The target is the archaeal 50S ribosomal protein L30e.

Target sequence: MSESKSKMTLLNQNLRVLVKTGKIVMGEKNVLRNLRTGQVKLLILAGNMPAAKKAEVLHQVSLQNRKVEVFSYPGSSIDLGNQAGRPHMVSAIAVEQAGDSKILDVVKEFS

Starting nanobody, numbered sequentially along the chain: QVQLQESGGGLVQAGGSLRLSCAASGRTSGIVTMGWFRQAPGKEREFVAAILLSIGLPNYADSVKGRFTISRDNAKNTVYLQMNSLKPEDTAVYYCAAYALLSASSAYRYWGQGTQVTVSS

A model of the two together, with the target as the first chain:
Amino acid sequence: MSESKSKMTLLNQNLRVLVKTGKIVMGEKNVLRNLRTGQVKLLILAGNMPAAKKAEVLHQVSLQNRKVEVFSYPGSSIDLGNQAGRPHMVSAIAVEQAGDSKILDVVKEFS
Amino acid sequence: QVQLQESGGGLVQAGGSLRLSCAASGRTSGIVTMGWFRQAPGKEREFVAAILLSIGLPNYADSVKGRFTISRDNAKNTVYLQMNSLKPEDTAVYYCAAYALLSASSAYRYWGQGTQVTVSS
Repeated sequence: MSESKSKMTLLNQNLRVLVKTGKIVMGEKNVLRNLRTGQVKLLILAGNMPAAKKAEVLHQVSLQNRKVEVFSYPGSSIDLGNQAGRPHMVSAIAVEQAGDSKILDVVKEFS
Repeated sequence: QVQLQESGGGLVQAGGSLRLSCAASGRTSGIVTMGWFRQAPGKEREFVAAILLSIGLPNYADSVKGRFTISRDNAKNTVYLQMNSLKPEDTAVYYCAAYALLSASSAYRYWGQGTQVTVSS
């Protein structure tokens, strides 16, 4: 198994644990609202998010009065939705608490 | 890897105007937003204004809205802060900052050295 496949497997395993045990918000609109009022530590964006939309999201993150880490998930919104256990596409996930997952560490080491 | 150089600070009477400039050099392609923060003596650094470089979308702190205007010149990798109707309360060191996403990390990663603005009554 290649290193990149091992990293992807670890990432997806932690995403599933995050969804089961963590405190998260899903969906672009919900995530943006949660940034203003919540305690978001990590924002996960689908890899196929258009560049213009991604720049607008990052701009909104930059206006927050606290540090928010941002990770571009290397799969599509369909892939991210599947890992989140949803029957629909998921373009963004905001993480307030990692729960039992190591997602905060995994995304920092993913490259 | 990115350097920010502020200019345009100084001493001005209340009601007057100043224009700050911030030029970015180095690896600027990852910068999404540039902005201005300020810090008065004995106070915490506060947000002033930011601009989304791609489309020129500005945002302002309530305390400066209607008096300050942020703009950009992407060809020069420079942003400007036009400060009108200055008040003594605007006295502070003004810092330029650039927000970038690098790998899985994002932040106002790059900061200038600051430029002093002093507004006398």

All structures and effects described here are computed, and none has been confirmed by experiment.

## Trial 1: N59K, Y99G and L101K

In the starting nanobody, N59 of CDR2 hydrogen-bonds to target H59 and rests on target L63. In CDR3, Y99 lies against target L58, V61 and S62, and L101 against target L58 and V70. With all three replaced, the variant ranks far worse and cannot be placed reliably on the target. Removing a ring and bringing charge to a largely nonpolar surface are plausible causes.

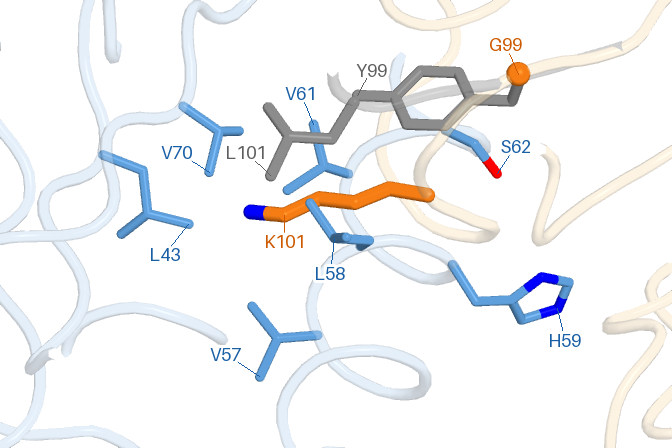
L101K and Y99G overlaid on the parent's pose near target L58, V61 and V70, with old side chains gray, new ones orange and target residues blue. Dashes in these pictures mark polar contacts in a single prediction; the text follows the consensus of the predictions, so the two can differ.

## Trial 2: T33I, Y99P and L101S

T33 in CDR1 hydrogen-bonds to target H59 and also contacts target S62, while Y99 and L101 share target L58. The combination is predicted to be very damaging, and its binding mode is uncertain. Isoleucine lacks threonine's hydroxyl, proline restricts the backbone, and serine offers little nonpolar surface, so any of the three could contribute.

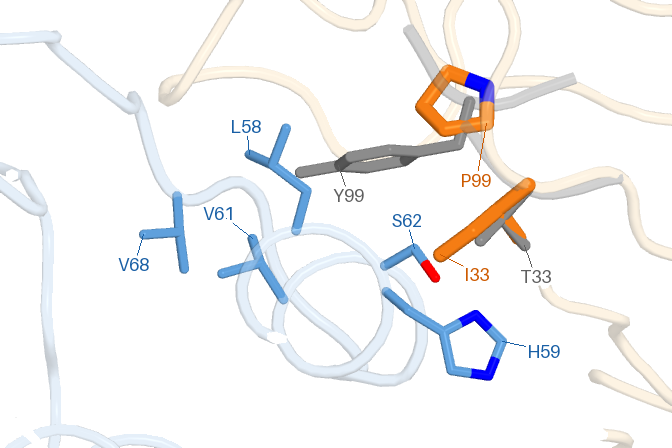
T33I and Y99P overlaid on the parent's pose beside target L58, H59 and S62.

## Trial 3: S54A and S105G

S54 in CDR2 only grazes target A55, and S105 in CDR3 sits at the edge of target E69 and V70. The variant is expected to be a much weaker binder, with no dependable pose. Such faint contacts do not explain so large a loss.

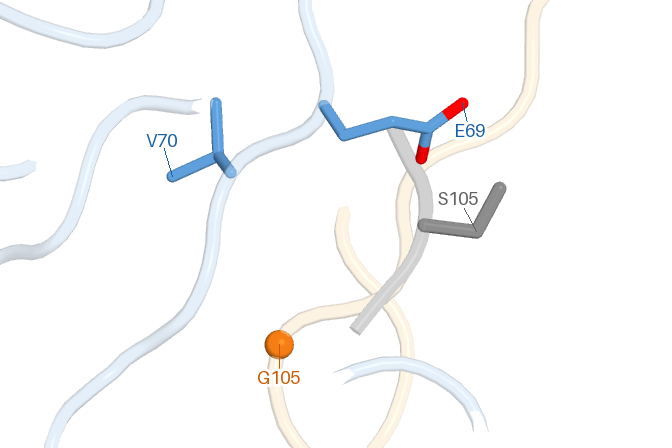
S105G overlaid on the parent's pose near target E69 and V70.

## Trial 4: T33L, N59V and S105V

T33 and N59 supply the parent's two hydrogen bonds to target H59, whereas S105 is peripheral. This variant ranks far worse, and no convincing complex emerges. Neither leucine nor valine can hydrogen-bond through its side chain, which may leave the target histidine covered but without a polar partner.

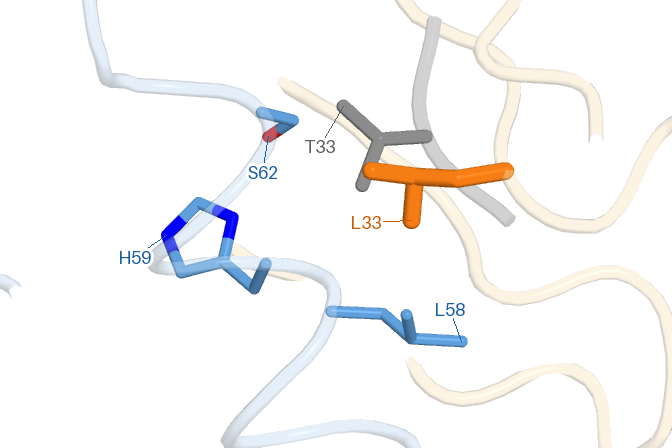
T33L with target L58, H59 and S62.

## Trial 5: T33K, L52D and S103T

T33 bonds to target H59, L52 of CDR2 covers target A55, E56 and H59, and S103 of CDR3 brushes target V70. Together the replacements are predicted to be highly damaging, leaving the pose unresolved. Aspartate could be repelled by target E56, and lysine may be too long for the space that threonine fills.

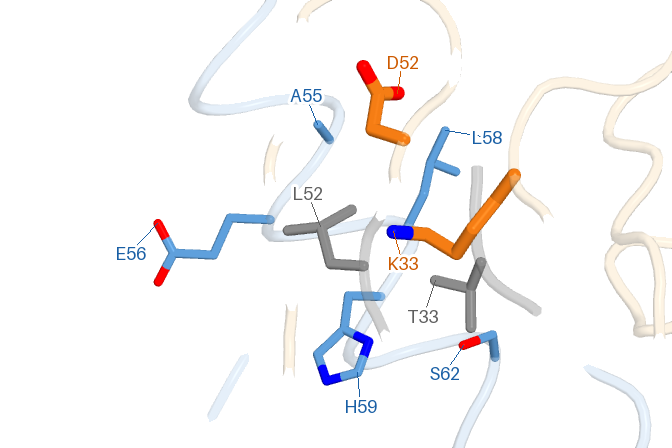
T33K and L52D near target A55, E56, H59 and S62.

## Trial 6: Y99N and L101Y

Y99 and L101 together cover target L58, V61, S62 and V70. A much weaker binder is expected, and its orientation is uncertain. A ring at position 101 apparently cannot make up for a small polar residue at 99, though it may also be a poor fit itself.

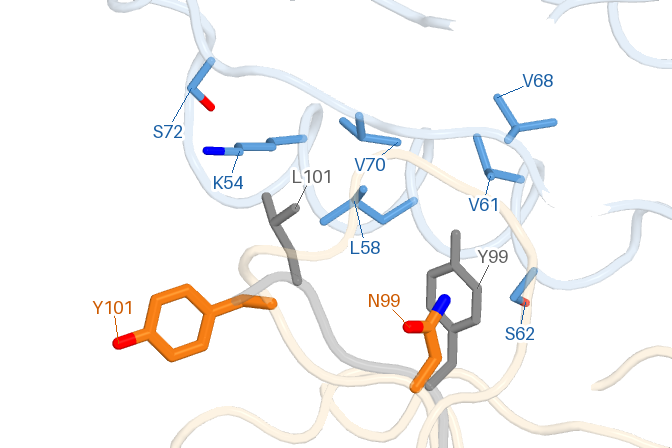
L101Y and Y99N overlaid on the parent's pose near target L58, V61 and V70.

## Trial 7: V32F, N59W and A104V

V32 in CDR1 meets target A55 and L58, and N59 meets target H59 and L63. A104 in CDR3 lightly touches target residues 69 to 71, V107 and K108. The variant ranks far worse and has no trustworthy pose. All three side chains grow, so crowding is a reasonable guess.

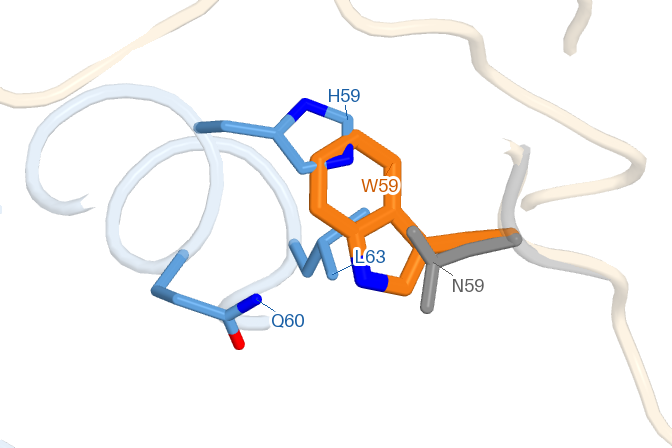
N59W overlaid on the parent's pose beside target H59, Q60 and L63.

## Trial 8: L57K and Y108G

L57 in CDR2 makes only a glancing contact with target H59, and Y108 in CDR3 leans on target S62. The pair is predicted to be advantageous, and this variant becomes the parent.

K57 lightly touches target H59 and Q60, and G108 has no lasting contact. The larger change is a shift of the whole pose. Binder S105 now lies against target F71 and forms a backbone-to-backbone hydrogen bond with target S72, and binder R109 bonds to the backbone of target S62. Binder L101 leaves target L58 and V70. Losing the tyrosine may let CDR3 settle against the target's strand, but neither replacement is tested alone.

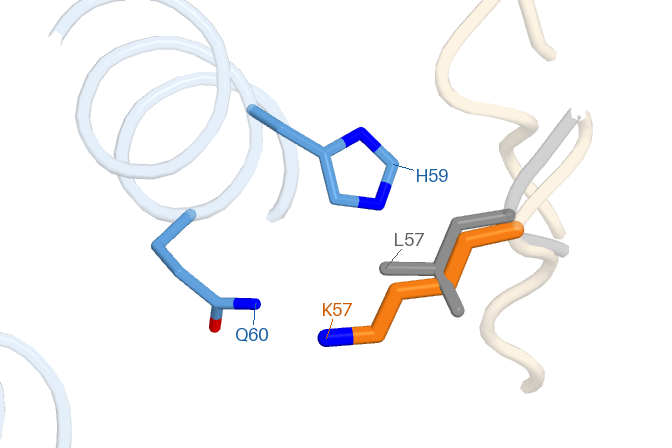
L57K beside target H59 and Q60.

## Trial 9: S105N

S105 now touches target F71 and pairs with the backbone of target S72. The variant is expected to be a stronger binder and is carried forward. N105 keeps both interactions, adds a side-chain hydrogen bond to the backbone of target S72, and reaches target F110. The longer side chain probably helps by filling space that serine leaves open.

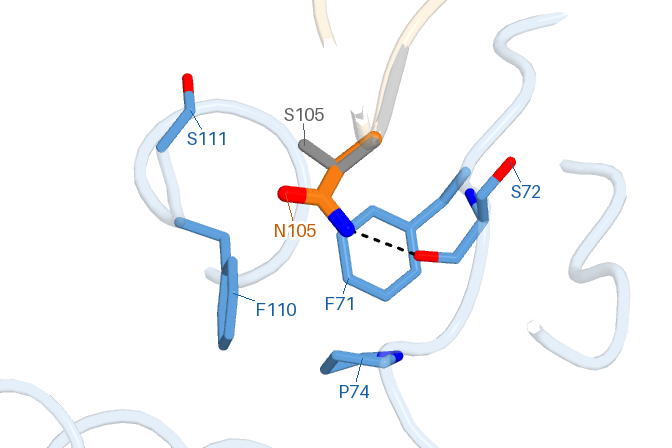
S105N among target F71, S72 and F110.

## Trial 10: Y99I, N105Y and A107W

Y99 covers target L58, V61 and S62, and N105 engages target F71, S72 and F110. A107 in CDR3 is just within reach of target L58 and V70. The variant ranks far worse than the parent.

W107 presses on target L58 and V70, but I99 misses target V61. Y105 touches target S72 and P74 without the hydrogen bonds or phenylalanine contacts that asparagine had. Binder T33 and R109 also stop packing against target S62. The added bulk may push CDR3 out of position.

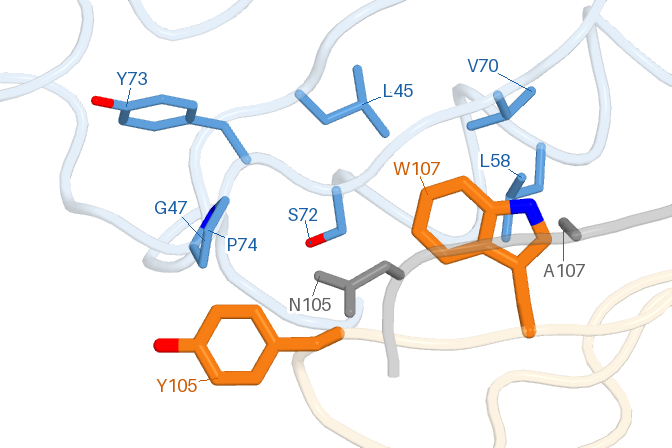
N105Y and A107W near target L58, V70, S72 and P74.

## Trial 11: S106G

S106 in CDR3 only skims target V70. Its replacement is predicted to be damaging. G106 skims the same residue and binder L101 regains target L58, but binder N105 loses target F110. Glycine may loosen the loop that holds its neighbor in place.

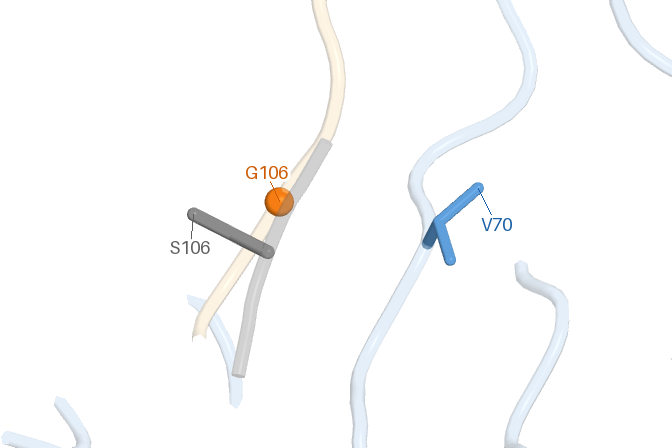
S106G next to target V70.

## Trial 12: P58T, Y99I and N105Y

P58 in CDR2 has no persistent target contact. Y99 sits on target L58, V61 and S62, and N105 on target F71, S72 and F110. The variant ranks better and takes over as the parent.

T58 also stays clear of the target, and I99 preserves all three of the tyrosine's contacts. Y105 keeps the backbone bond to target S72 and packs against target F71, P74 and F110, a nonpolar group that should suit a ring. Binder K57 gains packing on target H59, and binder A107 on target L58. Binder R109 trades its bond to the backbone of target S62 for one to that of V61.

Trial 10 shares two of these replacements, so the difference lies in having T58, lacking W107, or both.

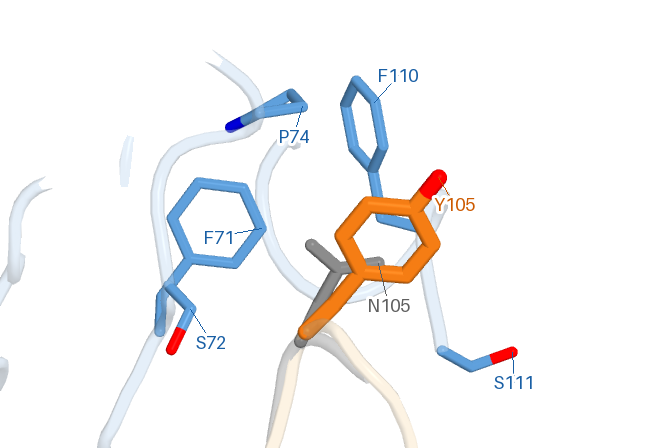
N105Y with target F71, S72, P74 and F110.

## Trial 13: T33S, I99V and Y105R

T33 contacts target H59 and S62, I99 spans target L58, V61 and S62, and Y105 meets target F71, P74 and F110. This variant is expected to be a weaker binder.

S33 hydrogen-bonds to both target H59 and S62 but no longer packs on the latter. V99 falls short of target V61, and binder K57 loses its packing on target H59. R105 retains the tyrosine's partners. Trimming a carbon from each of two side chains may loosen the fit to the helix, and a charge may suit the phenylalanines less well than a ring.

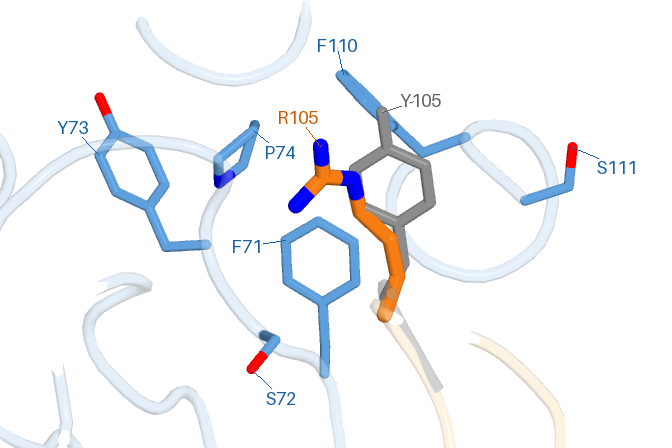
Y105R near target F71, S72, P74 and F110.

## Trial 14: I55T and A107W

I55 in CDR2 makes no regular contact with the target, and A107 rests on target L58. The pair is predicted to be severely damaging. T55 remains out of contact, while W107 spreads over target L58, V61 and V70. Elsewhere, binder T33, F37 and K57 lose packing on target S62, Q64 and H59, respectively. The gain around the tryptophan seems to come with poorer seating elsewhere.

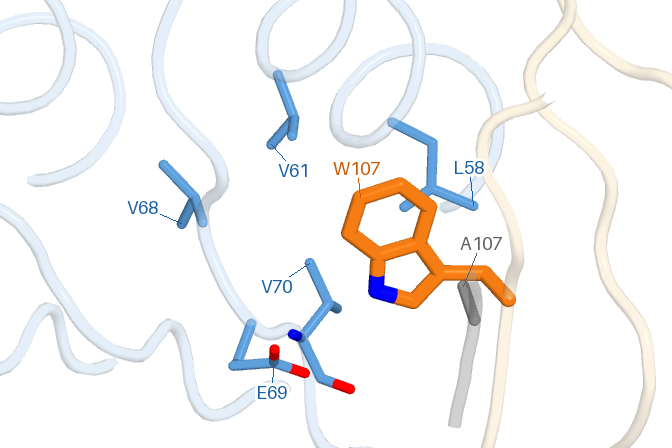
A107W with target L58, V61 and V70.

## Trial 15: A107W

Here only A107, which touches target L58, is replaced. The change is predicted to be tolerated, with about the same rank, and the parent is retained.

W107 reaches target K54, L58, V70 and S72 and pairs with the backbone of target V70. However, binder T33 loses its hydrogen bond to target H59, and binder I99 loses target V61, so gains and losses may cancel. The result implicates I55T in trial 14, alone or together with the tryptophan, perhaps through the shape of CDR2.

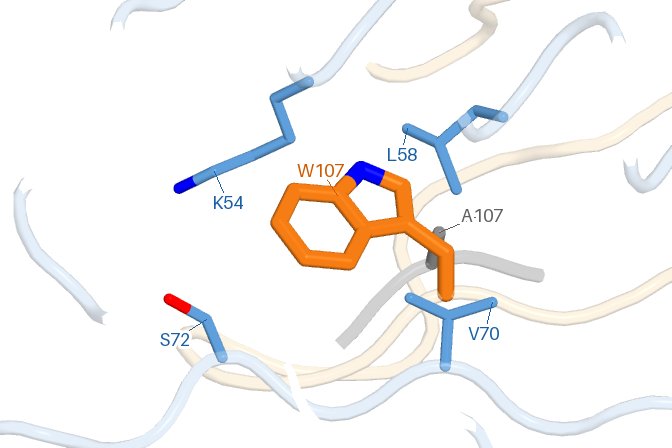
A107W among target K54, L58, V70 and S72.

## Trial 16: A104P and A107W

A104 makes slight contact with target K54 and S72, and A107 sits on target L58. The variant ranks about level with the parent, which stays. P104 has no stable contact, and W107 repeats its contacts from trial 15, with the same losses at binder T33 and I99. Proline appears to be accommodated without adding anything.

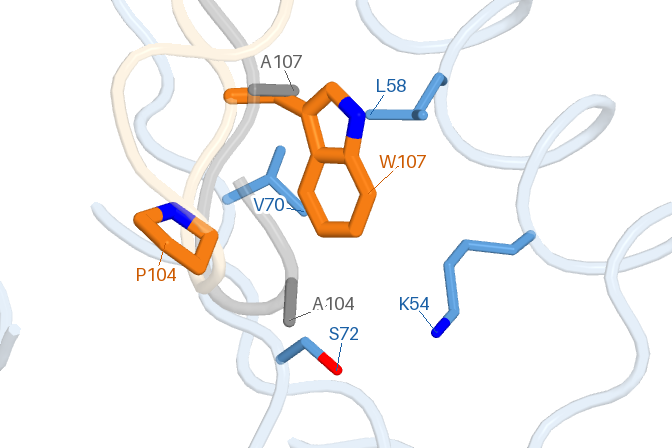
A107W and A104P near target K54, L58, V70 and S72.

## Trial 17: S103D and R109W

S103 hydrogen-bonds to the backbone of target S111. R109 in CDR3 bonds to the backbones of target V61 and Q64 and lies against target S62. The variant ranks worse.

D103 still bonds to target S111. W109 contacts target V61, S62 and K67 and bonds to the backbone of target V68, while a backbone bond to target N65 passes from binder R45 to F47. Arginine, with several donors, probably serves the carbonyls at the helix end better than tryptophan does. Aspartate beside the target's C-terminus may also be unfavorable.

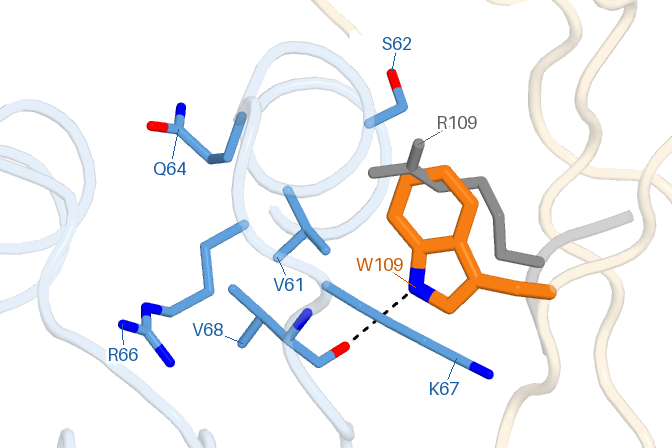
R109W near target V61, S62, Q64, K67 and V68.

## Trial 18: L52N and A107S

L52 covers target A55 and H59, and A107 touches target L58. A far weaker binder is expected. N52 keeps only target H59, S107 makes just faint contact with target L58 and V70, and binder K57 loses its packing on target H59. Both replacements put polar groups against nonpolar parts of the helix, a likely source of the loss.

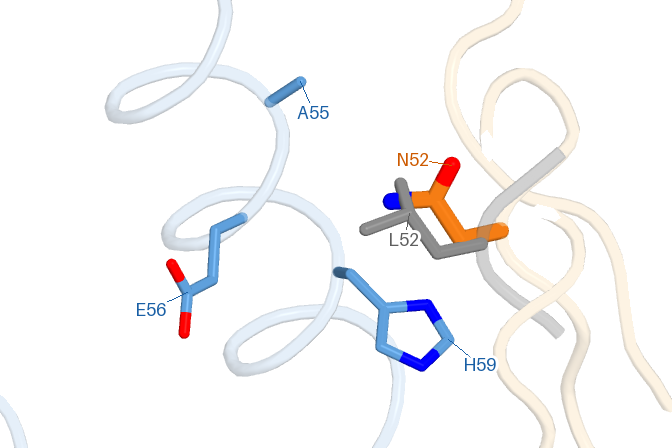
L52N beside target A55, E56 and H59.

## Trial 19: A50D, I99L and Y105L

A50 in CDR2 lies at the fringe of target H59, S62 and L63. I99 packs against target L58, V61 and S62, and Y105 against target F71, P74 and F110. The variant ranks far worse, with no reliable placement on the target. Burying an aspartate could be costly, though either leucine may also fit poorly.

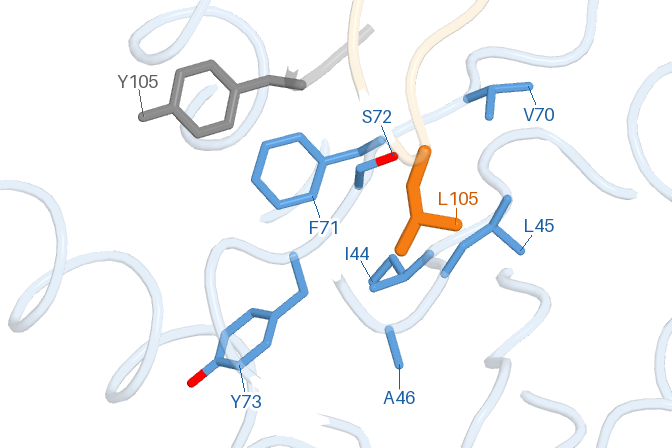
Y105L overlaid on the parent's pose near target V70, F71 and S72.

## The resulting design

The best design comes from trial 12 and differs from the start by L57K, P58T, Y99I, S105Y and Y108G. It ranks far better than the starting nanobody, and its interface is predicted with confidence.

Final sequence: QVQLQESGGGLVQAGGSLRLSCAASGRTSGIVTMGWFRQAPGKEREFVAAILLSIGKTNYADSVKGRFTISRDNAKNTVYLQMNSLKPEDTAVYYCAAIALLSAYSAGRYWGQGTQVTVSS

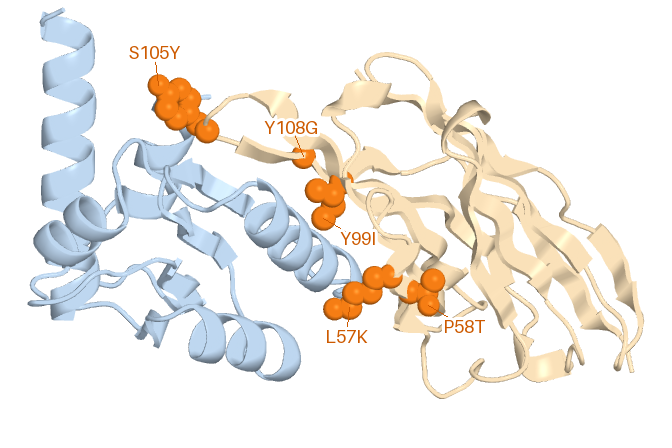
The final complex, with the target pale blue, the binder pale orange and the side chains that differ from the start as orange spheres.

## What the target wants

The predictions favor a binder that combines nonpolar packing with a few hydrogen bonds along the target helix from A55 to L63. Binder V32, L52, I99 and A107 cover target A55, L58 and V61, and framework F47 covers target L63. The compact polar side chains of binder T33 and N59 bond to target H59, and binder K57 forms a salt bridge with target E56.

At the end of the helix, the favored design has binder R109 bonding to the backbones of target V61 and Q64. Framework F37 packs on target Q64 and N65, and framework R45 bonds to the latter. On the target's strand, binder position 105 pairs with the backbone of S72 and benefits from a side chain long enough to reach F110, with tyrosine in the best design. Binder S103 bonds to target S111 nearby.

The predictions disfavor combinations that remove the polar partners of target H59 or put polar or charged groups on the helix's nonpolar surface, although individual blame is mostly unresolved. They also argue against glycine at binder 106 and suggest caution at binder 55, despite little or no direct contact at either. Tryptophan at binder 107 adds contacts but brings no predicted gain in binding.